# Editing an antibody Fv against a carrier domain-containing protein

The target is a carrier domain-containing protein from Pseudomonadota, or possibly one domain of it.

Target sequence: MELAEITKTVISLARKVDEKNITLTPESALVADLGLESVQIIEFLCEVEDHFDIVIGEDSLADVVTVSDLAELVYHLSREKKL

Starting Fv: VH: QVQLPESGPRLVKPSETLSLTCSVSGESINIDGVRWTWIRQHPGKGLEWIGNIESDESTNYSPSLKTRLTISIDTSKNQFYLRLNSATAADTAVYYCARRYLFLSLPSSSGDNKDVWGQGTTVTVSS VL: DIVMTQSPLSLPVTPGEPASISCRSSQSVRPKLGAYPLDWYLQKPGQSPQLLIYLGLIRASGVPDRFSGSGSGTYFTLKISRVEAEDVGVYYCMQRSGRLRTFGQGTKVEIK

Predicted structure:
């Protein structure tokens, strides 16, 4: 469950919502670059939670802007679950 | 217009394998962001989710069925399949296949439904 | 396993009147930015089920605005502000927390 593998998976999930077919990188902004509206963000987070079997609280999202930010949050939450 | 006819034997003997096919017409099954889903409805009862598969062959199964259950997909035939081993009378139901987009809120240029079900096929497990 | 319990199981209605159906989960359904991974379906007589409400709140495409969803925690409600004859059938809630999907047992709505 390495950060690089998590990042790759987050990108894969983001492609499923990406109607613009942009090139997605760890630096891609989830809202600004993908153009997601609030409901699409909610659905995307549900898919991330389901894939990684984690819980993402609203407080945890405050500093999440990019794919990389989300991947780091997933990495942190996955480590807490093991403990 | 997408259609999802279910087909297969209507009568299955106990201990045999229940096998169904969902034939997708009106669109390619090889698309991202879709869960190709099996649901059943028992006589006089409600709905039960069985499982789903995506075009990359990733699957998700009902815990109560997973030891007997295989869902598979053949993109070249535009079909996906249900196989339920060791059938019992409790498996008697109407079986539906369905197309469910992961992202129901995404805009559609045609206004198409993002959650589409087949007409259902009745399977009876009896000797 | 999460159990979804609907109430009532049978709901006779008069056209033009409001109707309300509840769905209770055995475990708390976690919110996602004010929405819930809980859907409502209608199965009209002789038809396959169709999606009405997703994420607890959002009407599916083509669903009239007389249908609305609400709720939180373990208790969720589908409301029909003014029942029409075409609204008869069996209503199901479904939770989709994690990878598991669980339907309620259904509520049959029929004209008095």
């Amino acid at each position: 469950m390495e950060l690089a593998e998590i990042t790759k998976t987050v990108i894969s999930l983001a492609r499923k919502v990406d109607e613009k077919n942009i090139t997605l990188t760890p630096e891609s902004a989830l809202v600004a670059d993908l153009g997601l509206e609030s409901v699409q963000i909610i659905e995307f987070l549900c898919e991330v939670e389901d894939h990684f079997d984690i819980v993402i609280g609203e407080d945890s999202l405050a500093d999440v802007v990019t794919v990389s930010d989300l991947a780091e949050l997933v990495y942190h939450l996955s480590r807490e679950k093991k403990l | 217009q997408v259609q999802l006819p279910e087909s297969g034997p209507r009568l299955v003997k106990p201990s045999e394998t229940l096998s169904l096919t969902c034939s997708v017409s009106g669109e390619s099954i090889n698309i991202d962001g879709v869960r190709w889903t099996w649901i059943r409805q028992h006589p006089g009862k409600g709905l039960e989710w069985i499982g789903n598969i995506e075009s990359d062959e990733s699957t998700n199964y009902s815990p109560s069925l997973k030891t007997r259950l295989t869902i598979s997909i053949d993109t070249s035939k535009n079909q996906f399949y249900l196989r339920l081993n060791s059938a019992t009378a409790a498996d008697t139901a109407v079986y539906y296949c369905a197309r469910r987009y992961l992202f129901l809120s995404l805009p559609s240029s045609s206004g198409d439904n993002k959650d589409v079900w087949g007409q259902g096929t009745t399977v009876t497990v009896s000797s | 396993d999460i159990v979804m319990t609907q109430s009532p199981l049978s709901l006779p209605v008069t056209p033009g009147e409001p109707a309300s159906i509840s769905c209770r989960s055995s475990q708390s359904v976690r919110p996602k930015l004010g929405a819930y991974p809980l859907d409502w379906y209608l199965q009209k007589p002789g038809q396959s089920p169709q999606l009405l409400i997703y994420l607890g709140l959002i009407r599916a495409s083509g669903v009239p605005d007389r249908f609305s969803g609400s709720g939180s925690g373990t208790y969720f409600t589908l409301k029909i502000s003014r029942v029409e004859a075409e609204d008869v059938g069996v209503y199901y809630c479904m939770q989709r927390s994690g990878r598991l999907r669980t339907f309620g047992q259904g509520t049959k709505v029929e004209i008095k």

Binder residues carry the prefix H: (heavy chain) or L: (light chain), and target residues carry none. Numbering is sequential along each chain. All structures and effects on binding are computed, and none has been tested experimentally.

The site is largely helical and rich in acidic residues. H:Phe103 rests against Lys16, Val17, Glu43 and Phe44, while H:Leu104 and H:Ser105 hydrogen-bond to Glu43. Salt bridges join H:Arg35 to Glu47 and H:Glu54 to Lys16. The light chain covers Val39, Ile42, Cys46, Val55 and Leu61, along with nearby carboxylates.

Each trial edits the incumbent, the best design so far.

## Trial 1: L:Gly98Asp

The predicted effect of L:Gly98Asp is neutral for binding. Both glycine and aspartate only graze Asp50 from CDR-L3, perhaps too lightly for the added negative charge to matter. The starting design remains the incumbent.

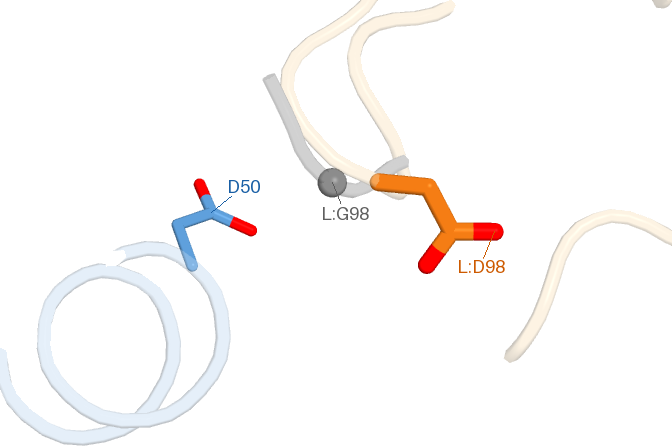
L:Gly98Asp beside Asp50, with the old side chain gray, the new one orange and target residues blue. Here and below, any dashes link polar atoms that lie close in one sampled model; the text counts only contacts that most of the models share.

## Trial 2: H:Leu104Pro/L:Leu33Met

H:Leu104Pro/L:Leu33Met is expected to leave the binder holding the target about as tightly. In CDR-H3, proline, which lacks an amide hydrogen, trades a backbone hydrogen bond to Glu43 for packing against it. In CDR-L1, methionine keeps the Ile42 contact and the backbone bond to Glu58 but loses packing against Glu58 and Leu61. New hydrogen bonds from H:Ser108 to Glu19 may compensate. Neither edit is kept.

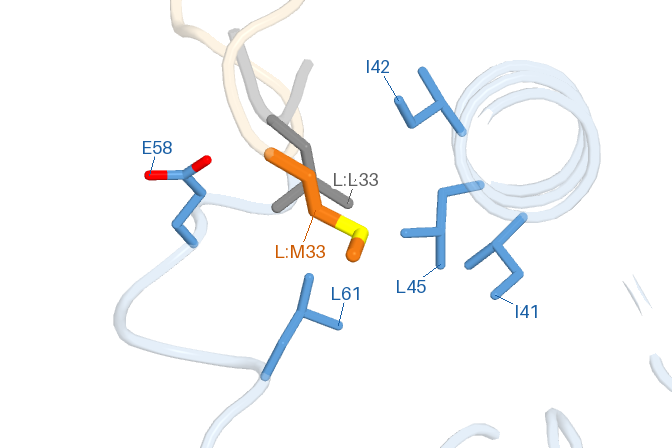
L:Leu33Met near Ile42, Glu58 and Leu61.

## Trial 3: L:Leu33Phe/L:Tyr54Gln

The computed verdict on L:Leu33Phe/L:Tyr54Gln is detrimental. Phenylalanine adds Leu45 and Ile56 to leucine's contacts, and the framework glutamine hydrogen-bonds to Glu43, which tyrosine only brushes. H:Leu106 loses Glu19, but the contacts, mostly gains, do not readily explain the decline. The incumbent stands.

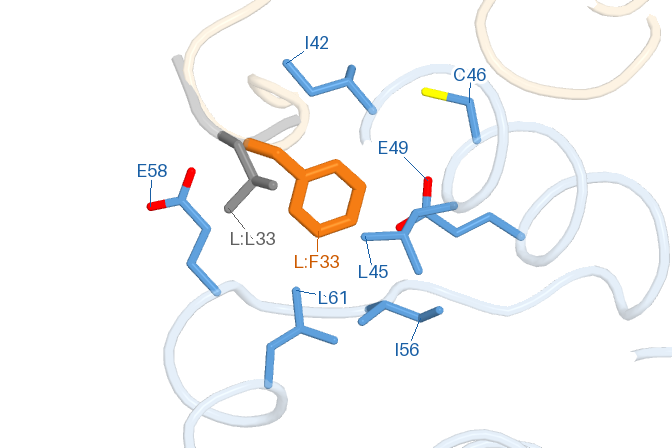
L:Leu33Phe among Ile42, Leu45, Ile56, Glu58 and Leu61.

## Trial 4: L:Lys32Leu/L:Gly98His

With L:Lys32Leu/L:Gly98His, the binder is predicted to bind more avidly. Position L:32 in CDR-L1 gives up its salt bridge to Glu49, keeps Cys46 and gains Leu45. Covering nonpolar surface may be worth more here than an ion pair competing with water. The histidine merely skims Asp53, while L:Arg99 gains a backbone hydrogen bond to Asp50. Neither edit can be credited alone, and both enter the incumbent.

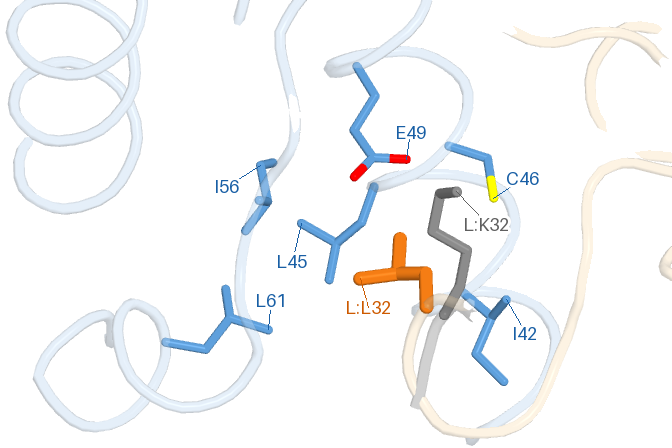
L:Lys32Leu beside Leu45, Cys46 and Glu49.

## Trial 5: H:Ser58Thr/L:Leu33Met

Modeled engagement of the target persists about unchanged with H:Ser58Thr/L:Leu33Met. Neither residue at H:58 makes lasting contact. Methionine keeps Ile42 and exchanges Glu58 for Ile41, plausibly an even trade, although L:Leu32 loses Cys46. Both edits are dropped.

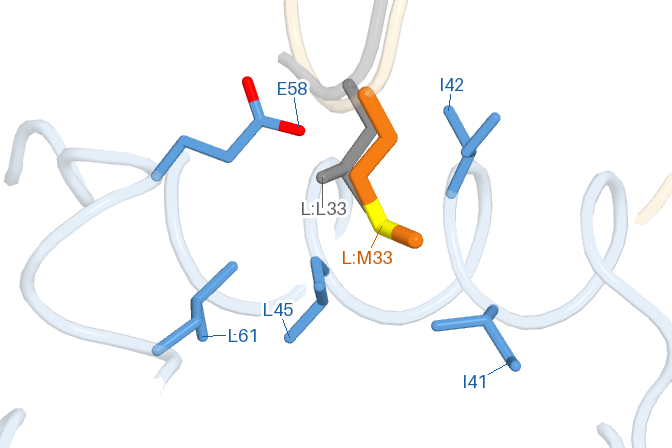
L:Leu33Met near Ile41, Ile42 and Glu58.

## Trial 6: L:Leu33Ser/L:His98Gly

The predicted effect of L:Leu33Ser/L:His98Gly is unfavorable for binding. Serine still meets Ile42 but lets go of Glu58, and the restored glycine makes only glancing contacts. Nearby, L:Arg30 loses Val55 and L:Leu32 loses Cys46. A small polar residue may support CDR-L1 poorly, though the reversion at L:98 could also contribute. The incumbent stays.

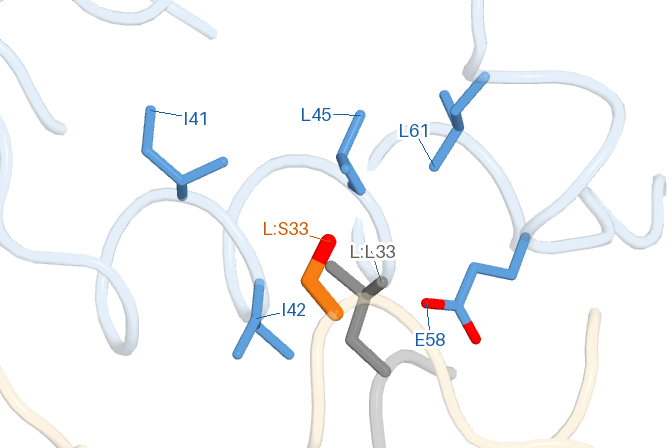
L:Leu33Ser near Ile42, Glu58 and Leu61.

## Trial 7: H:Arg35Asp/H:Glu54Arg

H:Arg35Asp/H:Glu54Arg is expected to leave the binder holding the target far less tightly. In the incumbent, H:Arg35 forms salt bridges with Glu47 and Asp50, and H:Glu54 with Lys16. Neither replacement keeps a stable contact, presumably because each shares the charge of its former partners. H:Leu102 and H:Phe103 also come away from Glu47. Both edits are discarded.

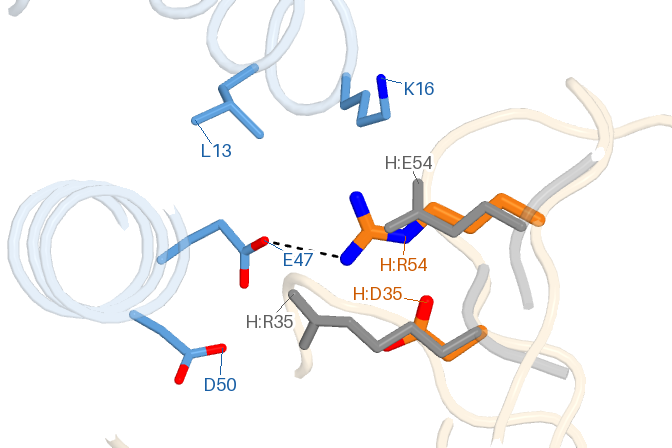
H:Arg35Asp/H:Glu54Arg with Lys16, Glu47 and Asp50.

## Trial 8: H:Trp36Tyr

The computed verdict on H:Trp36Tyr is beneficial. Neither ring at this CDR-H1 position consistently touches the target, and the only new interaction brings H:Glu54 near the like-charged Glu47. The contacts therefore do not explain the gain, though a smaller ring might let neighboring loops settle differently. The edit joins the incumbent.

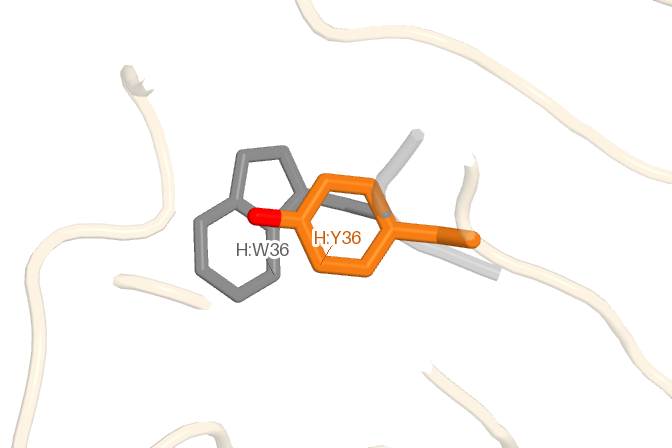
H:Trp36Tyr, with no target residue near enough to draw.

## Trial 9: H:Leu104Gly/L:Arg30Val

Modeled engagement wanes sharply with H:Leu104Gly/L:Arg30Val. Valine preserves arginine's contact with Val55. Glycine, however, loses the backbone hydrogen bond to Glu43, and adjacent H:Ser105 loses its own, along with its Val39 contact. Glycine's flexibility may loosen CDR-H3 despite a new salt bridge from H:Lys114 to Glu43, but the paired edits leave the cause uncertain. Neither is kept.

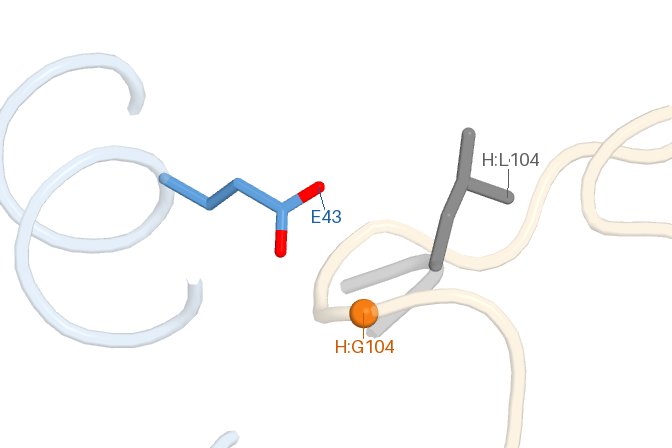
H:Leu104Gly beside Glu43.

## Trial 10: L:Val29Leu/L:His98Arg

With L:Val29Leu/L:His98Arg, the binder is predicted to bind much as before. Position L:29 stays off the interface. Arginine replaces histidine's packing against Val55 with a salt bridge to Asp53, while L:Leu32 loses Cys46. These changes may cancel, and the incumbent stands.

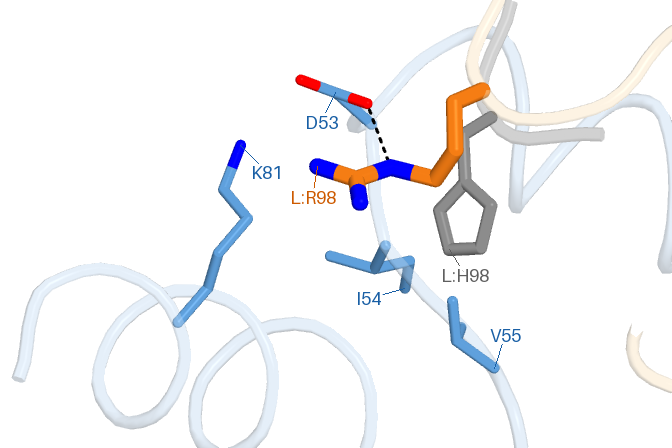
L:His98Arg near Asp53 and Val55.

## Trial 11: L:Ser97Leu

The predicted effect of L:Ser97Leu is neutral for binding. Neither side chain settles against the target, so the added bulk seems to have nothing to grip. L:Arg99 gains a hydrogen bond to the His51 backbone without evident benefit. The edit is dropped.

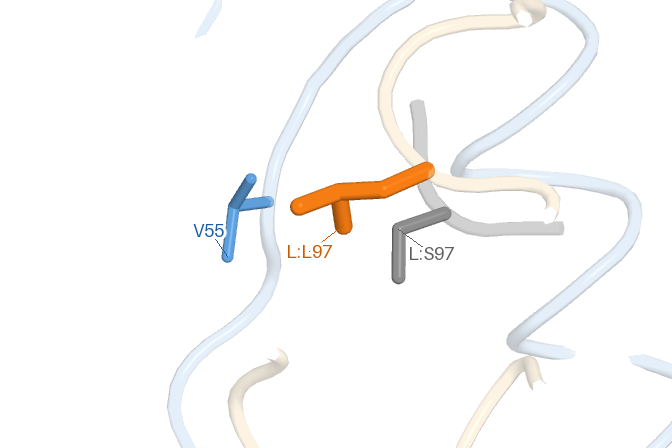
L:Ser97Leu with Val55.

## Trial 12: H:Leu102Arg

H:Leu102Arg is expected to leave the binder holding the target much less tightly. Leucine lies against Glu47. Arginine keeps that contact and adds a salt bridge, but also presses against the positively charged Lys16. Repulsion and the cost of burying a charge probably outweigh the new pair. L:Arg99 also loses its bond to the Asp50 backbone. Leucine stays.

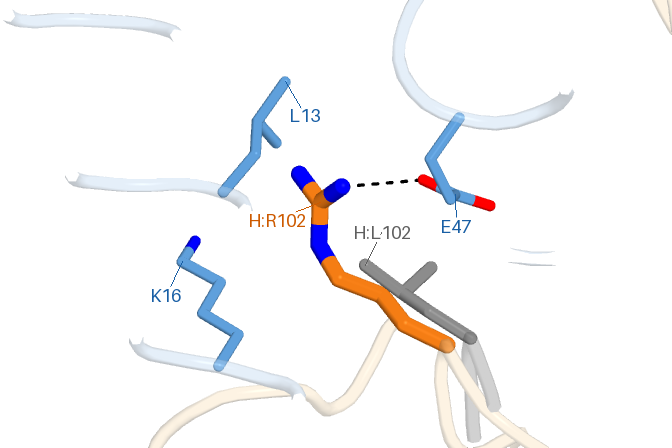
H:Leu102Arg among Leu13, Lys16 and Glu47.

## Trial 13: L:Leu33Met

The computed verdict on L:Leu33Met alone is inconsequential. Methionine retains Ile42 and the backbone bond to Glu58, and leans on Ile41 instead of Glu58 and Leu61. A flexible nonpolar chain of similar size appears to serve as well as leucine. The incumbent is unchanged.

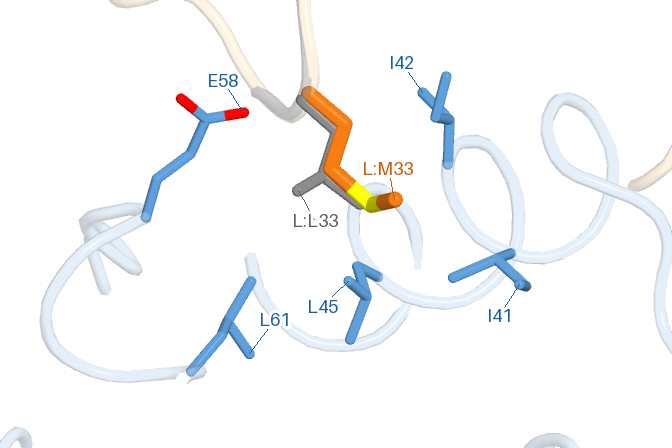
L:Leu33Met among Ile41, Ile42, Glu58 and Leu61.

## Trial 14: L:Arg30Pro/L:Ala60Leu

With L:Arg30Pro/L:Ala60Leu, the binder is predicted to bind more avidly. Proline keeps the Val55 contact, and position L:60 in CDR-L2 makes no lasting contact before or after. L:Leu32 gains Glu49, while L:Arg99 loses a backbone bond to Asp50. Proline may stiffen CDR-L1 in a useful shape, but its contribution is not isolated. Both edits enter the incumbent.

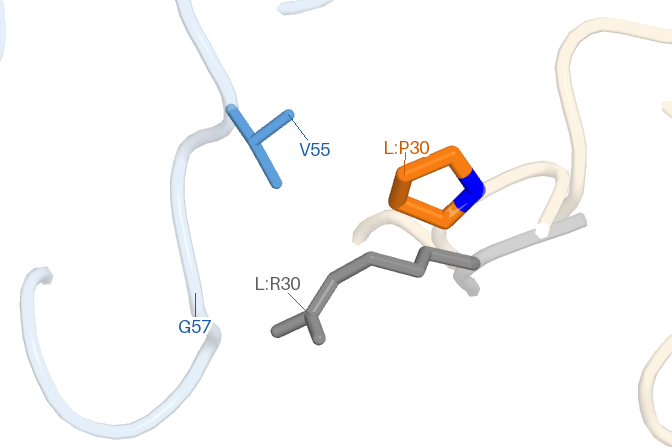
L:Arg30Pro beside Val55 and Gly57.

## Trial 15: H:Leu104Arg

Modeled engagement falls steeply with H:Leu104Arg. The backbone bond to Glu43 disappears, and arginine only brushes Glu19 and Gln40. H:Leu102 loses Glu47 and H:Ser105 loses Val39, despite new salt bridges elsewhere. As with glycine, slipping off Glu43 may unseat the loop, whereas the tolerated proline stays in contact with it. The edit is discarded.

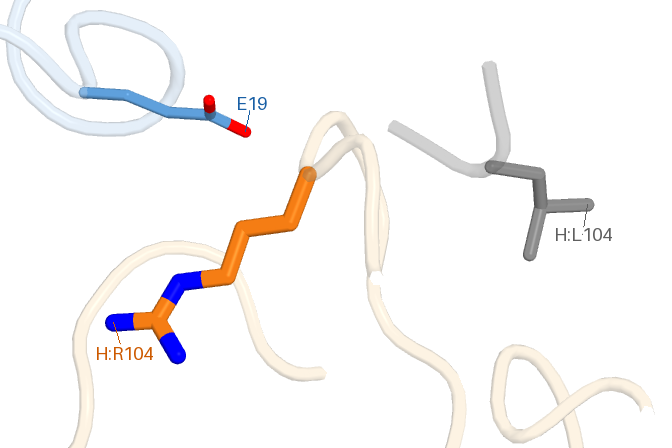
H:Leu104Arg near Glu19, with the old binder overlaid on the new pose.

## Trial 16: L:Arg96Lys/L:Arg99Lys

The predicted effect of L:Arg96Lys/L:Arg99Lys is strongly unfavorable for binding. The salt bridge from L:96 moves from Glu47 to Glu58, and the binder shifts on the target. Position L:99 loses its hydrogen bonds to the Asp50 and His51 backbone and its packing against Asp50 and Asp53. Since charge is conserved, arginine's reach and flat, multi-donor guanidinium group probably matter at one or both positions. Both arginines stay.

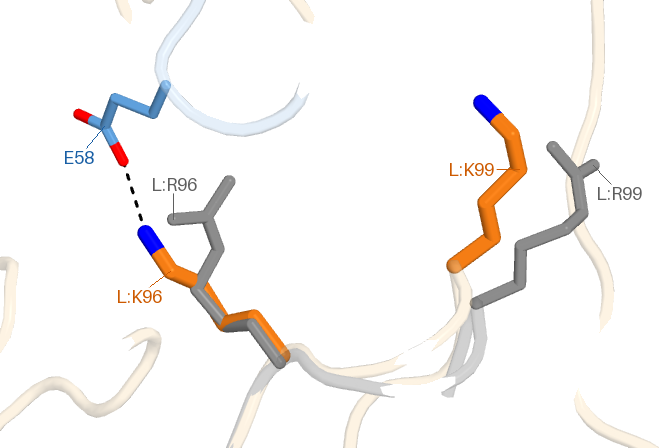
L:Arg96Lys/L:Arg99Lys with Glu58, the old binder overlaid on the new pose.

## Trial 17: L:Leu33Trp/L:Leu55Val

L:Leu33Trp/L:Leu55Val is expected to leave the binder holding the target less tightly. Tryptophan keeps leucine's contacts and adds Ile41 and a backbone bond to Glu58. Valine still meets Ile42, while L:Arg99 loses packing against Asp50. As with phenylalanine, the ring may fit awkwardly, though each aromatic comes with a second edit. The incumbent stands.

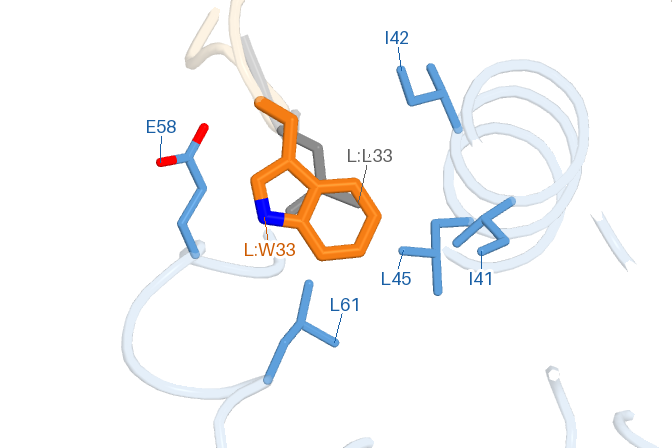
L:Leu33Trp among Ile41, Ile42, Glu58 and Leu61.

## Trial 18: L:Leu32Tyr

The computed verdict on L:Leu32Tyr is detrimental. Leucine touches Leu45, Cys46 and Glu49, but tyrosine keeps only Glu49, and L:Leu33 loses Leu61. The larger, more polar ring seems unable to nestle against this nonpolar patch. Leucine is retained.

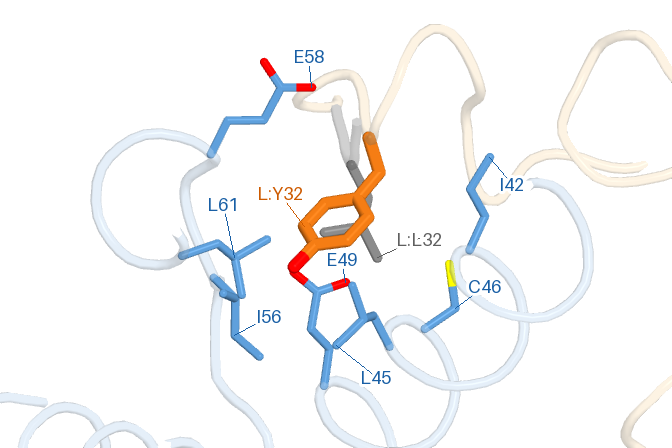
L:Leu32Tyr near Leu45, Cys46, Glu49 and Leu61.

## The final design

The best design is the incumbent from trial 14, carrying H:Trp36Tyr/L:Arg30Pro/L:Lys32Leu/L:Ala60Leu/L:Gly98His. It is predicted to bind far better than the starting Fv.

Final Fv: VH: QVQLPESGPRLVKPSETLSLTCSVSGESINIDGVRYTWIRQHPGKGLEWIGNIESDESTNYSPSLKTRLTISIDTSKNQFYLRLNSATAADTAVYYCARRYLFLSLPSSSGDNKDVWGQGTTVTVSS VL: DIVMTQSPLSLPVTPGEPASISCRSSQSVPPLLGAYPLDWYLQKPGQSPQLLIYLGLIRLSGVPDRFSGSGSGTYFTLKISRVEAEDVGVYYCMQRSHRLRTFGQGTKVEIK

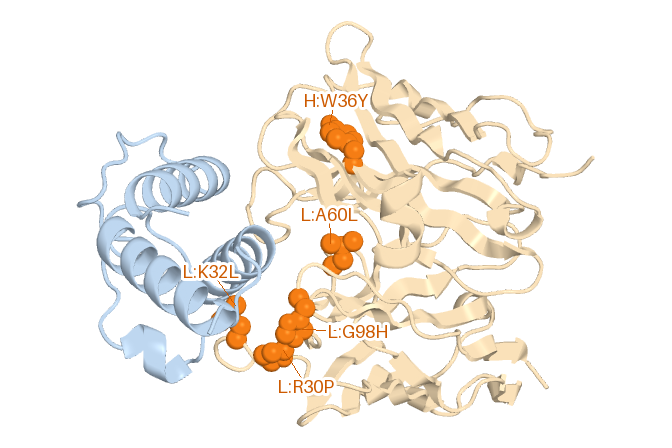
The final complex, with the target pale blue, the binder pale orange and side chains that differ from the start as orange spheres.

## What this target wants

The predictions favor matched charges: H:Arg35, L:Arg96 and L:Arg99 facing the acidic stretch of Glu47, Asp50 and Asp53, and H:Glu54 facing Lys16. Avoid reversing the heavy-chain pair or replacing both light-chain arginines with lysine. Positive charge does not suit every spot, and H:102, close to Lys16, does better as leucine.

In CDR-H3, the favored designs keep H:Phe103 against Val17 and Phe44, and H:Leu104 and H:Ser105 on Glu43. Proline appears tolerable at H:104, but glycine and arginine are best avoided.

Against Ile42, Leu45, Cys46 and Leu61, the predictions favor medium-sized nonpolar side chains: leucine at L:32, and leucine or methionine at L:33. Variants with aromatics at either position, or serine at L:33, fare worse.

Finally, they favor H:Tyr36, which lies off the interface, and retain L:Pro30, L:Leu60 and L:His98, whose individual contributions are unresolved. Extra contacts alone are a poor guide to predicted binding.